User: The target is a DUF2508 domain-containing protein from Bacillota: MPKTAAREQHVNASDLSPEQQKLLRDVLKAREEWRAAHSYFNNASDPALVDHAILLLEAAERKYMFLLKEAKAQGLTVDAF

The starting antibody Fv, numbered sequentially along each chain: VH: EVKLVESGGDLVKPGGSLKLSCAASGFDFDDYGMSWVRQTPDKRLEWVATIDFNLDKEYYPDSVKGRFTISRDNAKNTLYLQIDSLKSEDTAIYFCARLTLSLAMDYWGQGTSVTVSS VL: DIVMTQSPATLSVTPGDRVSLSCRASQTVGRDLHWYQQKSHESPRLLIKFASRPESGIPSRFSGSGSGSDFTLSINSVEPEDVGVYYCQNSYDFPLTFGGGTKLEIK

Predicted complex (target, then binder):
Amino acid sequence: MPKTAAREQHVNASDLSPEQQKLLRDVLKAREEWRAAHSYFNNASDPALVDHAILLLEAAERKYMFLLKEAKAQGLTVDAF
Amino acid sequence: EVKLVESGGDLVKPGGSLKLSCAASGFDFDDYGMSWVRQTPDKRLEWVATIDFNLDKEYYPDSVKGRFTISRDNAKNTLYLQIDSLKSEDTAIYFCARLTLSLAMDYWGQGTSVTVSS
Amino acid sequence: DIVMTQSPATLSVTPGDRVSLSCRASQTVGRDLHWYQQKSHESPRLLIKFASRPESGIPSRFSGSGSGSDFTLSINSVEPEDVGVYYCQNSYDFPLTFGGGTKLEIK
Repeated sequence: MPKTAAREQHVNASDLSPEQQKLLRDVLKAREEWRAAHSYFNNASDPALVDHAILLLEAAERKYMFLLKEAKAQGLTVDAF
Repeated sequence: EVKLVESGGDLVKPGGSLKLSCAASGFDFDDYGMSWVRQTPDKRLEWVATIDFNLDKEYYPDSVKGRFTISRDNAKNTLYLQIDSLKSEDTAIYFCARLTLSLAMDYWGQGTSVTVSS
Repeated sequence: DIVMTQSPATLSVTPGDRVSLSCRASQTVGRDLHWYQQKSHESPRLLIKFASRPESGIPSRFSGSGSGSDFTLSINSVEPEDVGVYYCQNSYDFPLTFGGGTKLEIK
């Protein structure tokens, strides 16, 4: 995770439908899960945990990428990195 | 099947400007961040710009900030690099590269050559 | 900026040798370290992500290890086709930075 990339989310929350609001929450949750998986992977010291952590990171990345794409299709924009 | 093809490299004078292009095919271009990386004559690699895929946020190292501008046209599947106030140290082969979310560069183009002559 | 230092600058080997290429970061990068191979007259090719995860299609003789600030790319039996320059790349923080490269050549 880039340490120096301080980014605010670019959202128009007051104009969003209930479906869009949920999608935005799902995107932000997936970002936090991805960041947590990344931190876990970077800090794991046990070789068995490292192998597990990379699988979790890859899964979290795929989910987050999917939700970012869905959000973009609905005009919801957030920083990817 | 992912293909990236750079173009626009040229011989230019110091102080000049140049715009490089990178044509992308074989993947959904607007779903990926993209970078420019240059290789100087001594074979060193230097990252010079990144643009994300969601907000088109731009990132630059200090060495080129203010002179280089990365941009993209998703309708044309094309990445651009505008290089202004060219200097001799900008002489390099310029590659475009596709980024993973983890900022690894999983596909690279063939490169386009920029020479800044005195 | 995170400085990536690779050693040795050049490594001359005989086919079949086991070799190790070193990459050191000026500060911790966790496992946000990627390895690339560049053969003569070609573009770089991603070999290893996250210090130790080979990309699809990479021969099994290539492996990566390390975390924090010390990383190693290993080739357990060098083949003539492995000649080229190997680069490590930091993705922990912007600016993204590359090591100076290690040139692998056959004696």

Every verdict on binding here comes from computed structures and scores, not from experiments.

What does VH D30Y + VL G30D do?

Reply: It ranks worse than the start. VH D30, in CDR-H1, hydrogen-bonds to target K72 through its backbone, and VL G30, in CDR-L1, grazes target N42. The variant cannot be placed reliably on the target, so contacts offer no explanation.

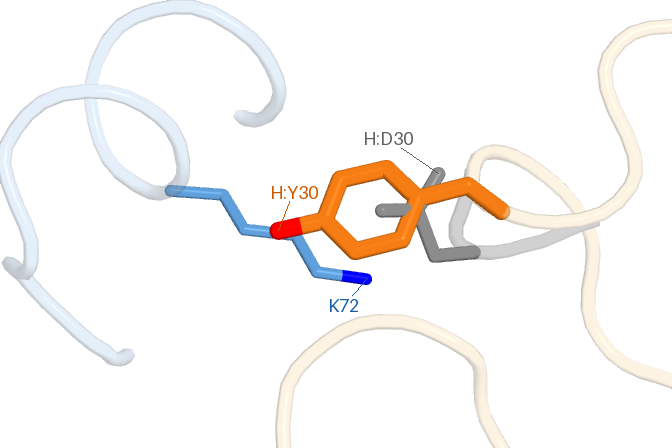
VH D30Y beside target K72, with the old side chain gray, the new one orange and target residues blue. Here and below, any dashes link polar atoms that lie close in one sampled model; the text goes by what most predictions agree on, which may be fewer bonds.

User: How about VH L55I + VH S102T + VL F94L?

Reply: Predicted binding is about unchanged. In CDR-H2, VH I55 still lies against target T77, V78 and D79 but leaves H10. VL L94 loses target P2, while VH T102 only brushes W34, H38 and E61. The start remains the current lead.

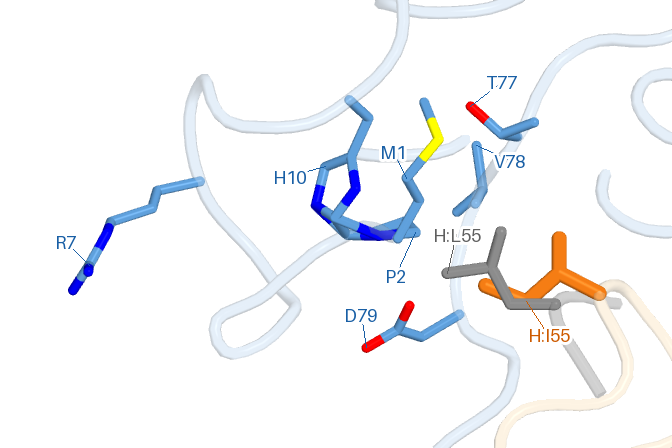
VH L55I near target H10, T77, V78 and D79.

User: And VH K57D + VH L99A + VL G30L?

Reply: The combination is predicted to impair binding. It reverses a CDR-H2 charge near target R7, trims a CDR-H3 leucine near target F81 and enlarges VL G30. No dependable pose emerges, leaving the cause unclear.

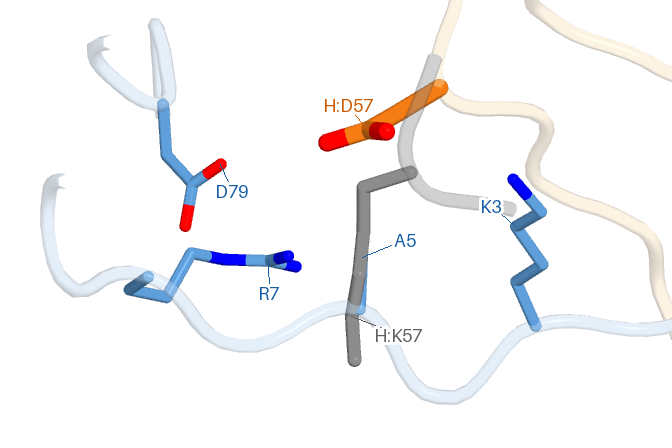
VH K57D near target R7 and D79.

User: What about VH L99I + VL D93N?

Reply: The ranking barely moves. In CDR-L3, VL N93 gives up the aspartate's hydrogen bond to the backbone of target K3, and VH I99 has no stable partner. The target's N-terminal tail may contribute little.

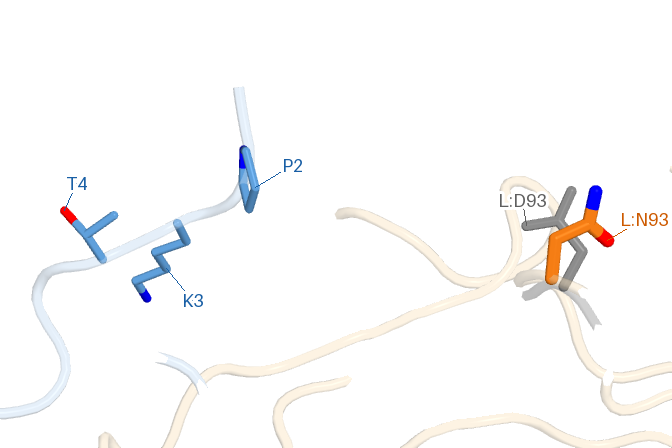
VL D93N beside target P2, K3 and T4.

User: How does VH D31V + VH F53N fare?

Reply: This pair is predicted to boost binding and becomes the current lead. In CDR-H1, VH V31 trades a salt bridge with target K69 for nonpolar contact with K69 and K72, whose long side chains can cradle a valine. In CDR-H2, VH N53 leaves the phenylalanine's neighbors, target M65 and L68, and hydrogen-bonds to the backbone of V78 and A80. A small amide plausibly suits that exposed loop, though either swap could drive the gain.

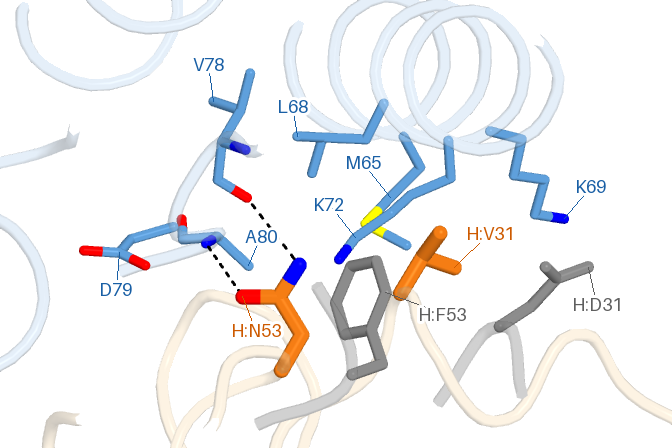
VH F53N and VH D31V among target M65, L68, K69, K72, V78 and A80.

User: What happens with VH K57D + VL F94Y?

Reply: It ranks level with the current lead. VH K57 forms a salt bridge with target D79, and VL F94 touches target T4; neither replacement holds a contact. The pose shifts and VH V31 reaches target M65, which may compensate.

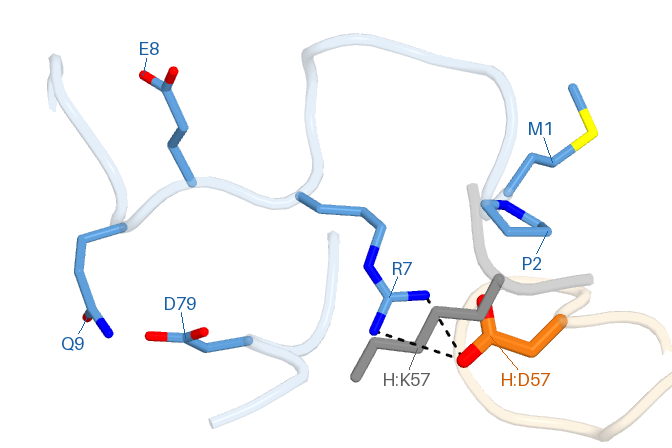
VH K57D near target R7 and D79.

User: And VH L55E + VL G30K?

Reply: These swaps are predicted to improve binding, so the current lead takes both. Where glycine only grazed target N42, VL K30 lies along it and hydrogen-bonds to N43. VH position 55 has no lasting contact before or after, making the lysine's reach and polar tip the likelier explanation.

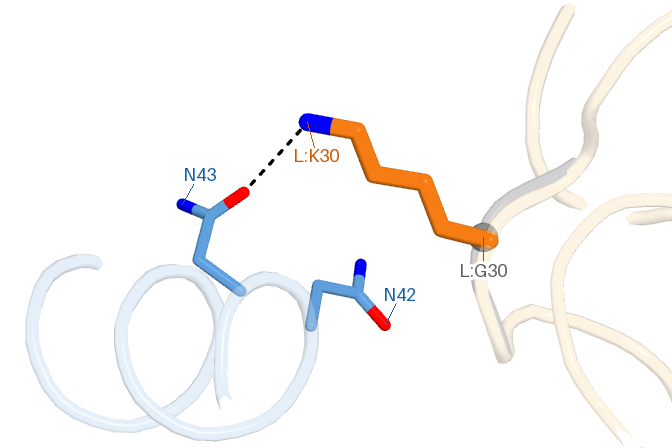
VL G30K beside target N42 and N43.

User: What of VH N53Q + VH D56E + VL R31K?

Reply: That variant ranks worse. VL K31 preserves the arginine's hydrogen bonds to the backbone of target F41 and A44, and VH E56 remains a like charge near target D79. VH Q53, however, loses the bonds to target V78 and A80, and VH N54 loses its bond to D79. Glutamine may be too long here.

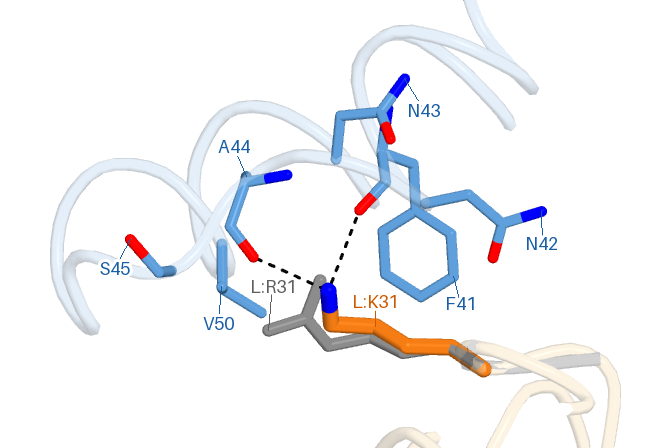
VL R31K near target F41, N42, A44 and V50.

User: What does VH D52S + VL Y92F give?

Reply: It is predicted to diminish binding. VH S52 still touches target F81 and removes a like charge near D79, but VH N54 loses its hydrogen bond to the backbone of target V78. VL position 92 has no firm contact either way. The aspartate may help shape CDR-H2.

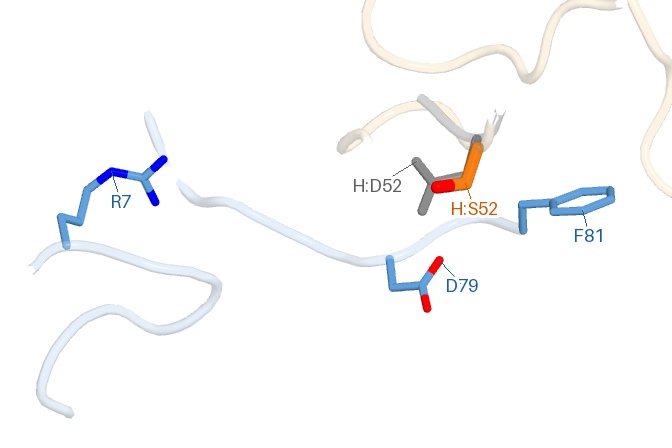
VH D52S near target D79 and F81.

User: How about VH E58P + VH S102T + VL F50S?

Reply: This ranks better and is now the current lead. In CDR-L2, VL S50 keeps target F41 but releases I54 and L57, while VL R53 gains L57 and a salt bridge with target E61. Removing the ring may make room for that arginine. VH T102 settles against target H38, although this swap also appeared in a neutral variant. VH P58, like the glutamate, stays off the target. No swap can take sole credit.

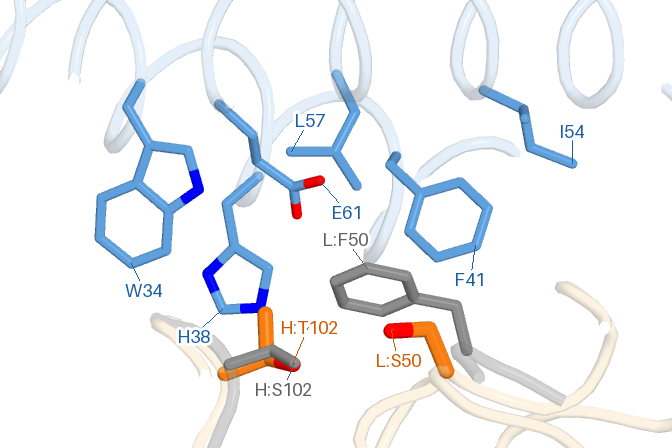
VL F50S and VH S102T near target H38, F41, I54, L57 and E61.

User: And VH D28N + VL R31I?

Reply: Together they are predicted to impair binding severely. VL I31 touches target H38, F41 and N42 but cannot donate the side-chain hydrogen bonds to the backbone of F41 and A44. VL K30 and VL D32 also lose their bonds to target N43 and N42. VH N28 merely moves closer to target K69, so the broken CDR-L1 network is the probable cause.

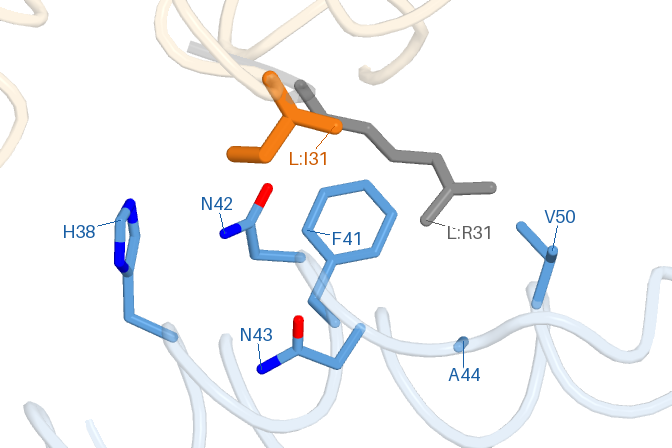
VL R31I among target H38, F41, N42 and A44.

User: What about VH D28Q + VL S50T?

Reply: Predicted binding holds about steady. VH Q28 hydrogen-bonds to the backbone of target K69, a residue the aspartate only skimmed, and VL T50 meets target F41 as serine did. The extra bond brings no evident benefit, and neither swap is kept.

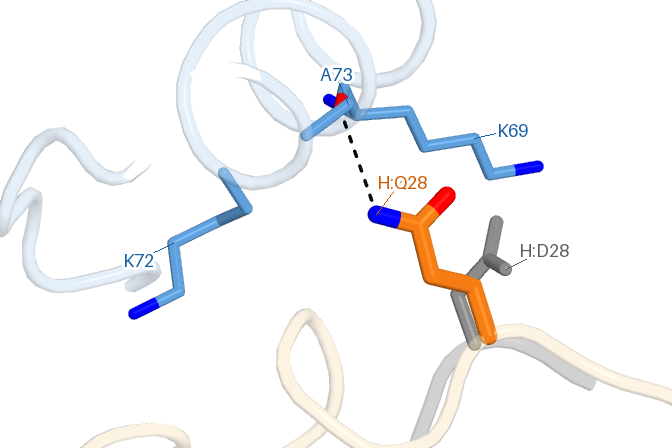
VH D28Q beside target K69 and K72.

User: How does VH L101Y + VH L103I do?

Reply: It ranks far worse. In CDR-H3, VH L101 nestles among target W34, E61, Y64 and M65. Tyrosine loses E61 and extends to L68 and A80, while VH I103 keeps target F81 and adds M1 and P2. The new contacts don't explain the drop; perhaps the larger ring or branched isoleucine fits poorly.

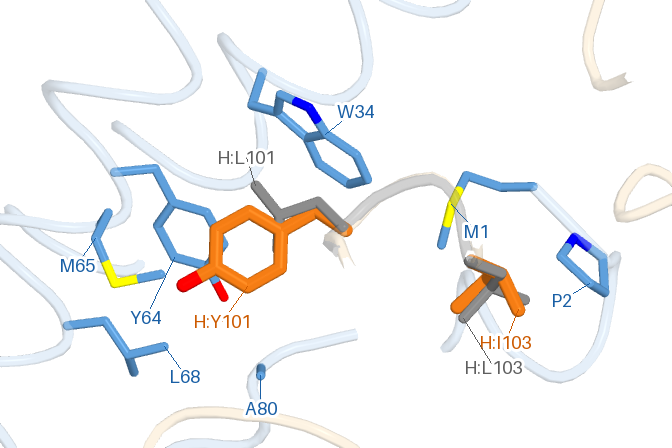
VH L101Y and VH L103I near target W34, Y64, M65, L68 and F81.

User: And VH V31D + VH Y32A + VL R53Y?

Reply: These are predicted to diminish binding sharply. VH D31 forms a salt bridge with target K72 but loses the valine's nonpolar contacts, and VH A32 no longer reaches target M65. VL Y53 touches target F41 and I54 but forfeits L57 and the E61 salt bridge. Any of these losses could matter.

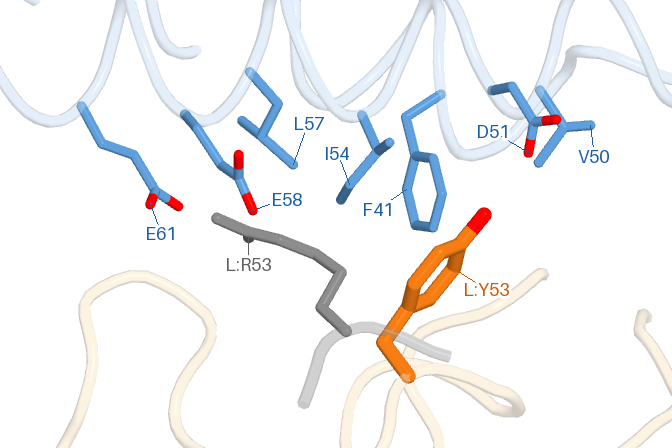
VL R53Y near target F41, I54, L57 and E61.

User: What does VH D28S + VL S52P do?

Reply: It ranks about the same. Old and new side chains alike only skim the target, at K69 for VH position 28 and at F41 and I54 for VL position 52. Both seem peripheral.

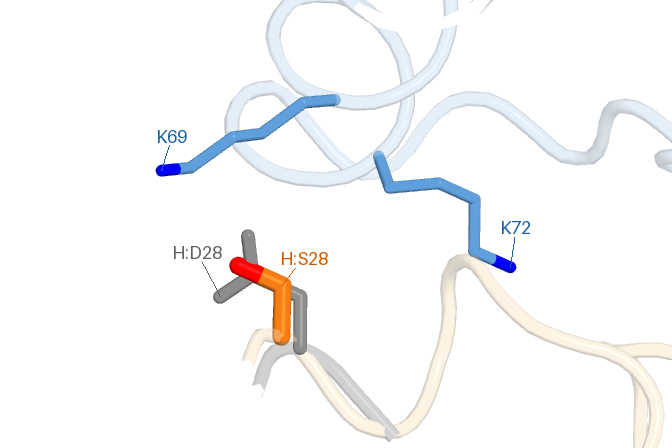
VH D28S near target K69 and K72.

User: Which design is best overall, and what does this target want?

Reply: The current lead ranks far better than the start, with a confidently predicted interface. It carries VH D31V + F53N + L55E + E58P + S102T and VL G30K + F50S.

Its sequence: VH: EVKLVESGGDLVKPGGSLKLSCAASGFDFDVYGMSWVRQTPDKRLEWVATIDNNEDKPYYPDSVKGRFTISRDNAKNTLYLQIDSLKSEDTAIYFCARLTLTLAMDYWGQGTSVTVSS VL: DIVMTQSPATLSVTPGDRVSLSCRASQTVKRDLHWYQQKSHESPRLLIKSASRPESGIPSRFSGSGSGSDFTLSINSVEPEDVGVYYCQNSYDFPLTFGGGTKLEIK

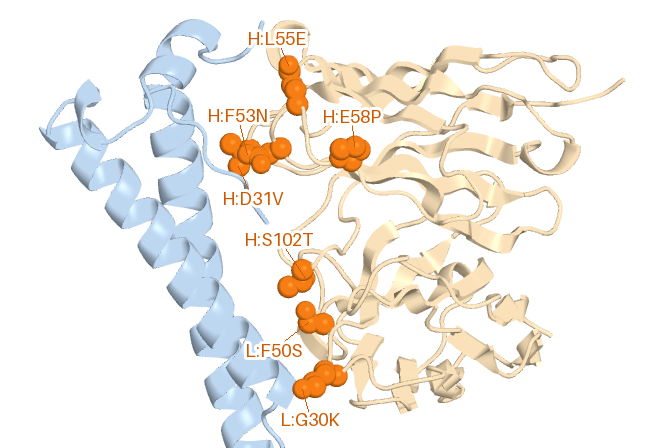
The final complex, with the target pale blue, the antibody pale orange and side chains that differ from the start as orange spheres.

Around target F41 to A44, the predictions favor a polar CDR-L1: long, basic hydrogen-bond donors at VL 30 and 31, and VL D32 bonding to target H38 and N42. Nearby, they favor a small side chain at VL 50, with VL R53 reaching target E61.

On the target's helices, they favor VH L101 among W34, Y64 and M65, VH Y32 against M65, and VH V31 against L68, K69 and K72. The target's C-terminal loop suits a short amide at VH 53 for its backbone, with VH D52 and VH L103 against F81.

The changes to avoid, each seen only alongside other swaps, are a nonpolar residue at VL 31, a longer amide at VH 53, serine at VH 52, a bulky ring at VH 101, and stripping the contacts of VH 31, VH 32 and VL 53. Contacts with the target's N-terminal tail, or from VH 28, appear to add little to predicted binding.